# Fitting a nanobody to a DUF2283 protein

How can one binding surface satisfy charged and hydrophobic groups that lie side by side? This site on a DUF2283 domain-containing protein from Metabacillus mixes lysines and carboxylates with tyrosines and aliphatic side chains, spread across strands, loops and a helix.

Target sequence: MKAKLSYDSEADMGYIYLNANKEISIDLTEELEVNAFISIDIDKKKTIEGIELSADEAAGLRDLLYKGETYTKTDHPYLKTGHGFSLRISEKAVKSRYRVSGVTFCFAEDEYKGFIGIDLDIPEELS

Starting nanobody: QLQLQESGPGLVKPSETLSLTCTVSGGSSVADHVLWGWIRQPPGKGLEWIGDILGLSSADYNPSLENRVTISVDTSKNQFSLKLSSVTAADTAVYYCARWRPGGHSRGDFDVRGQGTLVTVSS

Co-folded model of the target and the binder:
Amino acid sequence: MKAKLSYDSEADMGYIYLNANKEISIDLTEELEVNAFISIDIDKKKTIEGIELSADEAAGLRDLLYKGETYTKTDHPYLKTGHGFSLRISEKAVKSRYRVSGVTFCFAEDEYKGFIGIDLDIPEELS
Amino acid sequence: QLQLQESGPGLVKPSETLSLTCTVSGGSSVADHVLWGWIRQPPGKGLEWIGDILGLSSADYNPSLENRVTISVDTSKNQFSLKLSSVTAADTAVYYCARWRPGGHSRGDFDVRGQGTLVTVSS
Repeated sequence: MKAKLSYDSEADMGYIYLNANKEISIDLTEELEVNAFISIDIDKKKTIEGIELSADEAAGLRDLLYKGETYTKTDHPYLKTGHGFSLRISEKAVKSRYRVSGVTFCFAEDEYKGFIGIDLDIPEELS
Repeated sequence: QLQLQESGPGLVKPSETLSLTCTVSGGSSVADHVLWGWIRQPPGKGLEWIGDILGLSSADYNPSLENRVTISVDTSKNQFSLKLSSVTAADTAVYYCARWRPGGHSRGDFDVRGQGTLVTVSS
């Protein structure tokens, strides 16, 4: 399953689209409590529709040629059903995780630093 | 500096294929890892997202149009194109090509847009 990722080198800003449909309206944008360089776009149903990365946390998307563009199946007890999909933009091992609204943010360092990808619960539609 | 220009026939017969080309100039490449795509505005209605393509990756389409629409890229001419098959009068609209900023989630949330071209479907 291919990921939809964009990156603006002038703004040093990257974006992970979790829904390709442009008909979705974003209700609210929030920074993560644990990492101010990561923001989430949330619709009226409180679903995360996209993830904005800035500054040092955009580094993996800036290195997009590094081939982190495909979701793979993954199994972990912290996922809602124990099953889900993972996107990685780095080969580094996960050292810390932060979970919100069906998305697990994965980091290469303790204290939620060095973003390296996400794990998604199995959504209602993935096609 | 970045400029987008639509080109193509302004009149298309019912059941035929609407074909438009967007020429990108001003230093940007259609291969850049940003969203390029098409929107339209039917008379008296709001903007409707048709589809987009992320650089040279596969396209995403509005589900209501996806069985009739194709977006393609020509890197040698720095252009991307729209084909919409089996058109009817409901496809009469002003068509725009566009580039979205990262995080663009709405039909009007583009970074840069062309001037638009009216396409009328009429016998």

Numbering is sequential along each chain and follows no antibody scheme. All structures and effects on binding here are computational predictions, not measurements. Each variant edits the parent sequence, meaning the best nanobody so far.

## Variant 1

Q: Leu35 in CDR1 rests against target Lys4 and Tyr17, while Ser106 in CDR3 grazes target Lys22. What happens with isoleucine in place of Leu35 and methionine in place of Ser106?

A: The pair is predicted to be deleterious. No reliable binding geometry emerges, and the effects of the two edits cannot be separated.

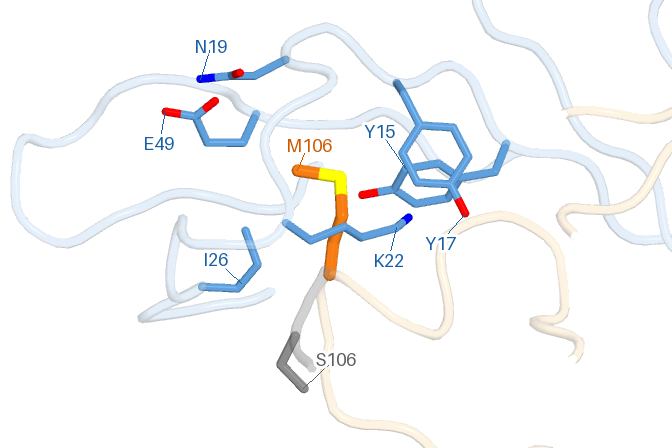
Methionine in place of Ser106, overlaid on the parent pose, with the old side chain gray, the new one orange and target residues, including Tyr17 and Lys22, blue. The close-ups each come from a single predicted structure, whose polar contacts are dashed; only those that persist from model to model count as bonds in the text.

## Variant 2

Q: Gly103 in CDR3 makes a backbone hydrogen bond to target Tyr17. What does tryptophan in place of Gly103 do?

A: It is predicted to be strongly deleterious. The nanobody cannot be placed with confidence, perhaps because the loop needs glycine's small size or backbone freedom.

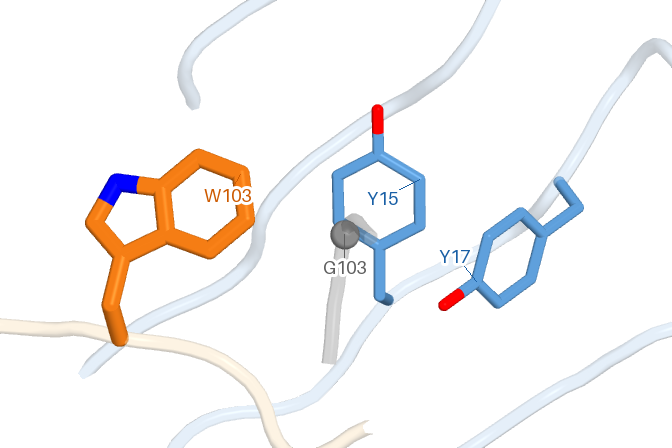
Tryptophan in place of Gly103, overlaid on the parent pose beside target Tyr15 and Tyr17.

## Variant 3

Q: Asp52 in CDR2 forms salt bridges with target Lys4 and Lys22. How does proline in place of Asp52 fare?

A: A strongly deleterious effect is predicted, with no dependable pose. Losing the carboxylate is a likely cause, and proline may also distort the backbone.

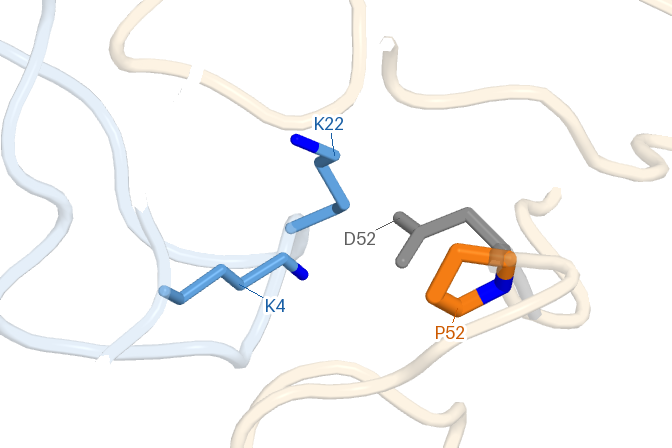
Proline in place of Asp52, overlaid on the parent pose near target Lys4 and Lys22.

## Variant 4

Q: Ser106 only brushes target Lys22. What follows from isoleucine in place of Ser106?

A: This edit is predicted to be deleterious and leaves the pose uncertain. Serine's slight contact does not explain this, though the loop may prefer a small or polar residue.

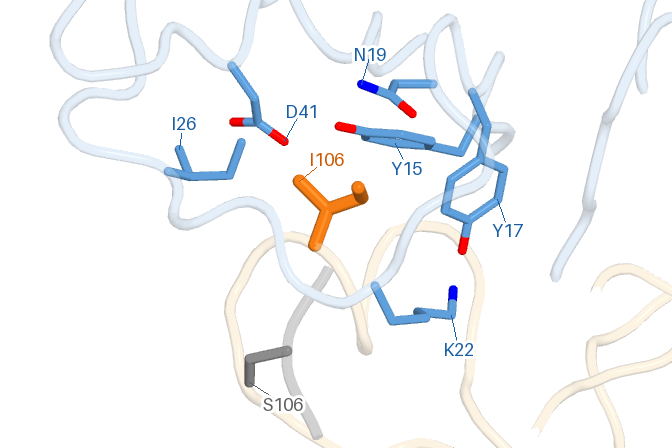
Isoleucine in place of Ser106, overlaid on the parent pose with target Tyr17, Lys22 and Ile26.

## Variant 5

Q: Leu35 contacts target Lys4 and Tyr17, and Pro102 in CDR3 lies against target Asp8. What about threonine in place of Leu35 with valine in place of Pro102?

A: Together they are predicted to be beneficial, and both enter the parent sequence. Thr35 makes no steady contact, while Val102 reaches target Ser6, Asp8 and Met13. Among other shifts, binder His105 gains a backbone hydrogen bond with target Ile24, and binder Asp60 pairs with target Lys22, although binder Asp52 loses its bridge to target Lys4. Valine may cover the strands better, but neither edit can be credited alone.

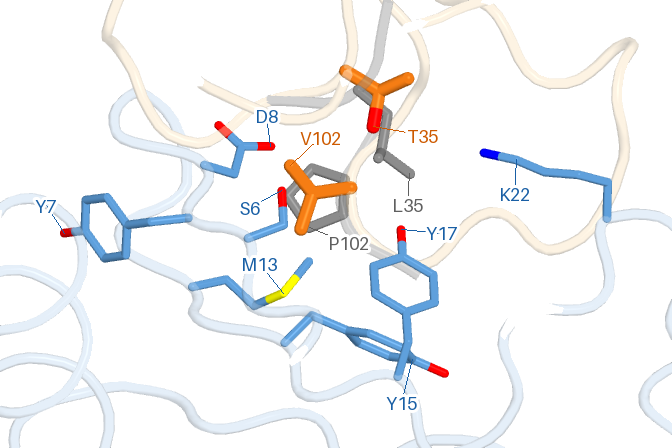
Valine in place of Pro102 and threonine in place of Leu35, with target Ser6, Asp8, Met13 and Tyr17.

## Variant 6

Q: Asp32 in CDR1 makes glancing contact with target Tyr66. What is the effect of phenylalanine in place of Asp32?

A: It is predicted to be strongly deleterious, with no trustworthy pose. So marginal a contact offers little explanation.

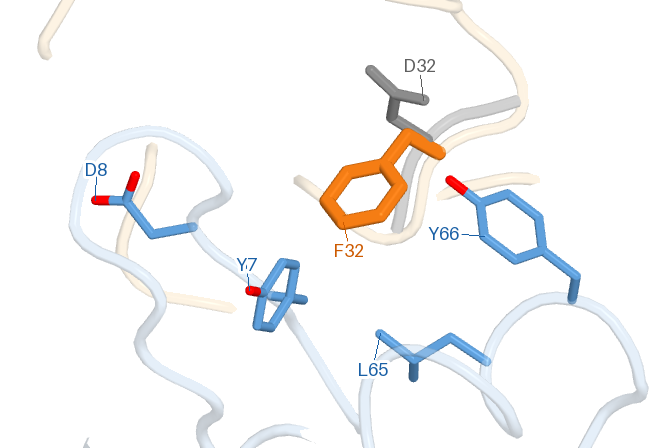
Phenylalanine in place of Asp32, overlaid on the parent pose near target Leu65 and Tyr66.

## Variant 7

Q: Val102 sits against target Ser6, Asp8 and Met13. How does tyrosine in place of Val102 compare?

A: Tyrosine is predicted to be strongly deleterious. No convincing complex results, suggesting that the ring is too large for a space that accepts proline or valine.

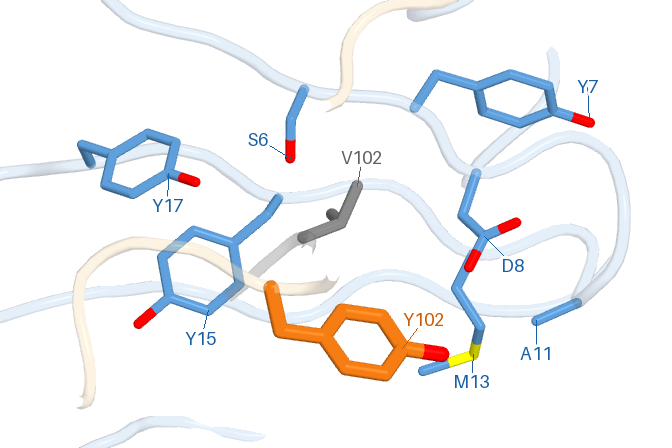
Tyrosine in place of Val102, with target Ser6, Asp8 and Met13.

## Variant 8

Q: Asp52 now forms a salt bridge with target Lys22 alone. What happens with alanine in place of Asp52?

A: The edit is predicted to be strongly deleterious, and the pose is unresolved. Alanine lacks proline's backbone constraints, so the missing carboxylate is the simplest explanation for both results.

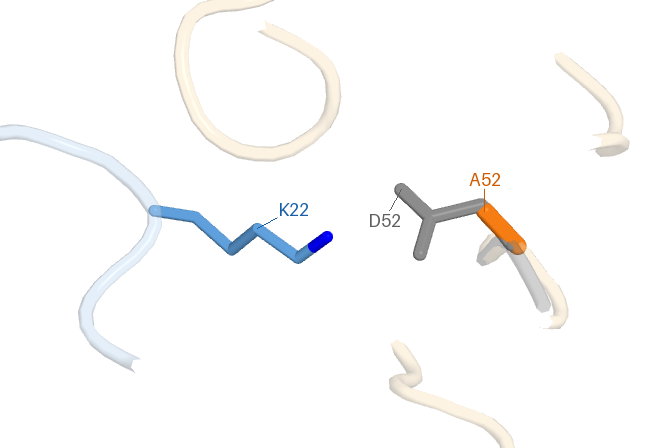
Alanine in place of Asp52, overlaid on the parent pose beside target Lys22.

## Variant 9

Q: His33 in CDR1 hydrogen-bonds with target Ser6, Tyr7 and Leu65, also leaning on that leucine, while Gly103 bonds to target Tyr17. What comes of valine in place of His33 and arginine in place of Gly103?

A: The combination is predicted to be strongly deleterious and has no reliable pose. Valine cannot reproduce histidine's side-chain bond to the target Leu65 backbone, but either edit could be responsible.

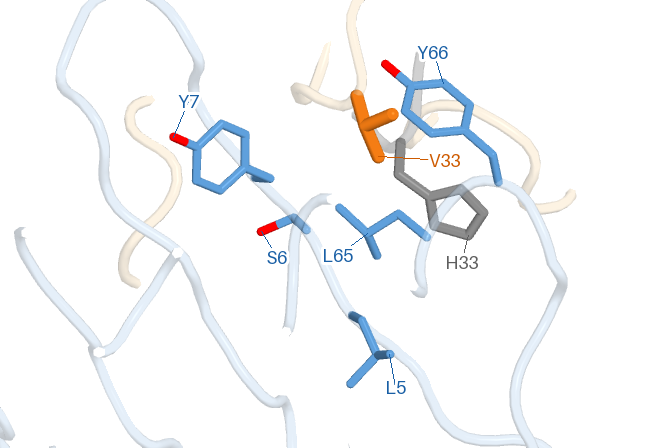
Valine in place of His33, with target Ser6, Tyr7 and Leu65.

## Variant 10

Q: His105 in CDR3 nestles among target Tyr15, Tyr17, Ile24, Ile26 and Glu49, hydrogen-bonding to Tyr15 and, backbone to backbone, Ile24. What does arginine in place of His105 do?

A: Arginine is predicted to be strongly deleterious. It still touches target Tyr17 and Ile26 and bonds to the backbones of Asn19 and Glu49, but loses Tyr15 and Ile24. A compact ring probably fills this pocket better than a long, flexible chain.

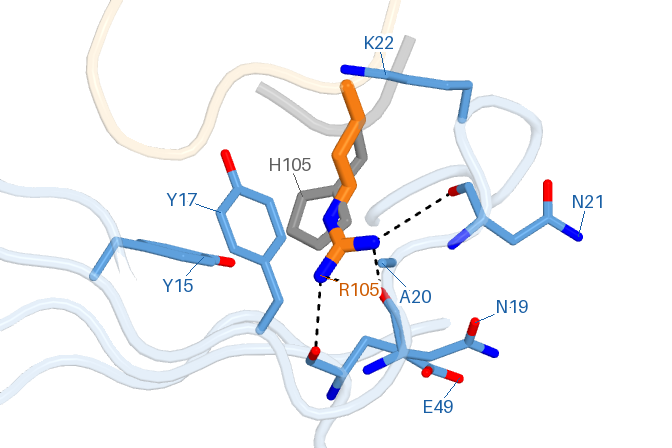
Arginine in place of His105, with target Tyr15, Tyr17, Asn19 and Glu49.

## Variant 11

Q: His105 supplies both ring packing and a hydrogen bond to target Tyr15. How does phenylalanine in place of His105 fare?

A: It is predicted to be deleterious, though less so than arginine. Phenylalanine keeps the same neighbours but lacks the hydrogen bonds to target Tyr15 and Ile24, suggesting that shape and polarity both matter.

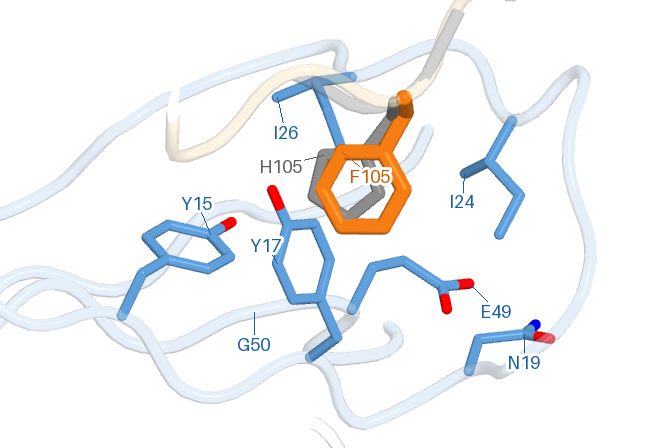
Phenylalanine in place of His105, with target Tyr15, Tyr17, Ile24 and Ile26.

## Variant 12

Q: Gly103 bonds through its backbone to target Tyr17. What about arginine in place of Gly103 on its own?

A: A strongly deleterious effect is predicted, without a credible pose. As with tryptophan, bulk or lost flexibility is the likely cause. This edit could account for variant 9, leaving the effect of Val33 unknown.

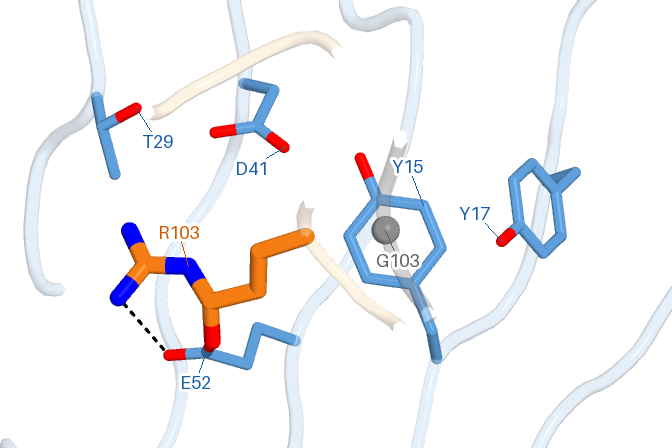
Arginine in place of Gly103, with target Tyr15, Tyr17 and Asp41.

## Variant 13

Q: His105 occupies the pocket by target Tyr15 and Tyr17, and Ser106 skims target Lys22 and Glu23. What follows from leucine in place of His105 and aspartate in place of Ser106?

A: The pair is predicted to be strongly deleterious, with no settled pose. Leucine lacks the polar ring, and aspartate might repel nearby target carboxylates, but neither effect is isolated.

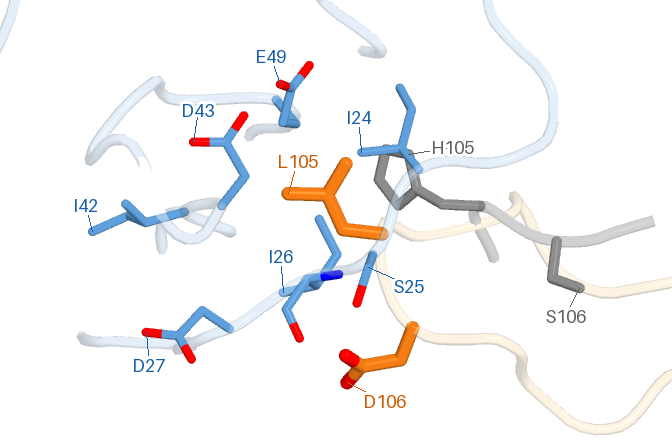
Leucine in place of His105 and aspartate in place of Ser106, overlaid on the parent pose near target Ile24, Ile26 and Glu49.

## Variant 14

Q: Arg107 in CDR3 touches target Lys22 and Glu23, making a salt bridge and a backbone hydrogen bond with the latter. What does alanine in place of Arg107 do?

A: Alanine is predicted to be beneficial and joins the parent sequence. It bonds backbone to backbone with target Lys22. Binder Asp52 regains its bridge to target Lys4, while binder Asp60 loses its bridge to target Lys22. The smaller side chain may let the two loops settle together, outweighing the lost charge pairs.

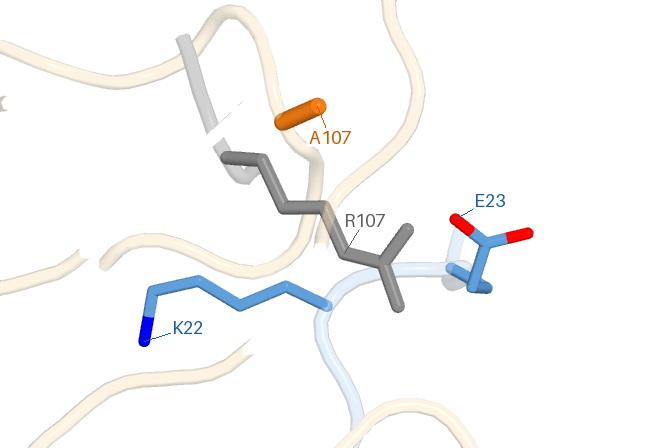
Alanine in place of Arg107, with target Lys22 and Glu23.

## Variant 15

Q: Ser58 in CDR2 hydrogen-bonds to target Lys2, and His105 bonds from its pocket to target Tyr15, Glu23 and Ile24. What happens with glutamate in place of Ser58 and arginine in place of His105?

A: These edits are predicted to be strongly deleterious. Glu58 finds no steady partner, and Arg105 touches target Tyr17 while again bonding to the Asn19 and Glu49 backbones. Given variant 10, arginine alone may explain the result.

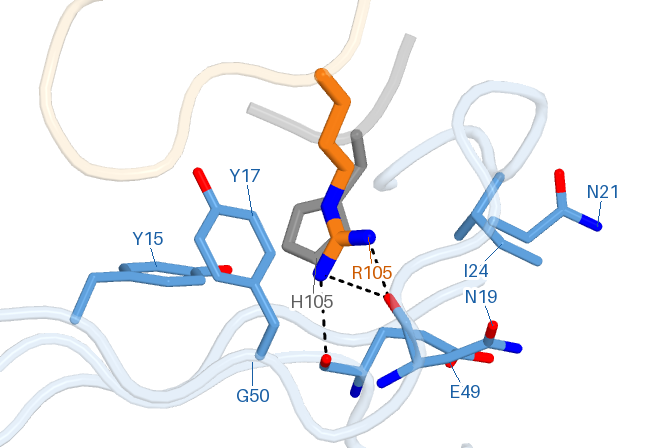
Arginine in place of His105, with target Tyr17, Asn19, Ile24 and Glu49.

## Variant 16

Q: Trp100 in CDR3 lies against target Lys22. How does phenylalanine in place of Trp100 compare?

A: It is predicted to be beneficial and is carried forward. Phe100 keeps that contact, binder Asn62 gains a hydrogen bond to target Glu23, and binder Arg101 loses salt bridges with target Asp8 and Glu10. The smaller ring may fit more easily, but the contacts give no clear reason.

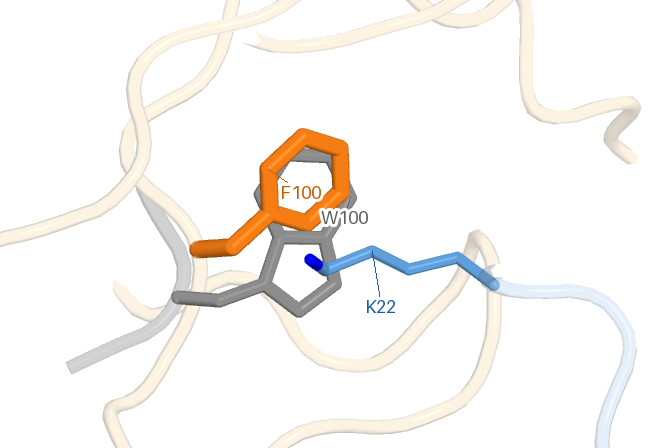
Phenylalanine in place of Trp100, with target Lys22.

## What this target wants

The best design carries Thr35, Phe100, Val102 and Ala107. It is predicted to bind far better than the start, with a confidently modelled interface.

Final sequence: QLQLQESGPGLVKPSETLSLTCTVSGGSSVADHVTWGWIRQPPGKGLEWIGDILGLSSADYNPSLENRVTISVDTSKNQFSLKLSSVTAADTAVYYCARFRVGGHSAGDFDVRGQGTLVTVSS

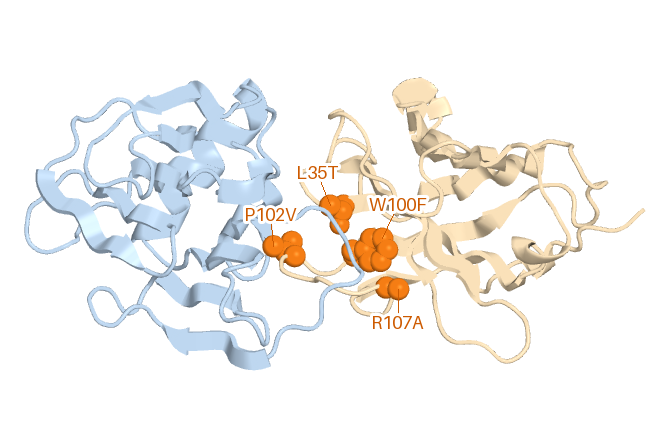
The final complex, with the target pale blue, the binder pale orange and side chains that differ from the start as orange spheres.

The predictions favor a compact CDR3: histidine at 105 to pack and hydrogen-bond beside the target tyrosines, glycine at 103, a modest hydrophobic side chain at 102, phenylalanine at 100 and alanine at 107. Valine at 102 shares its credit with threonine at 35. In CDR2, they favor a carboxylate at 52 facing target Lys4 and Lys22. Binder His33, Trp49, Leu54 and Asp60 also carry modelled contacts, though no variant isolates their contributions.

The predictions disfavor removing the charge at binder position 52, replacing His105, and adding large side chains at 32, 102, 103 or 106, even where the original residue hardly meets the target.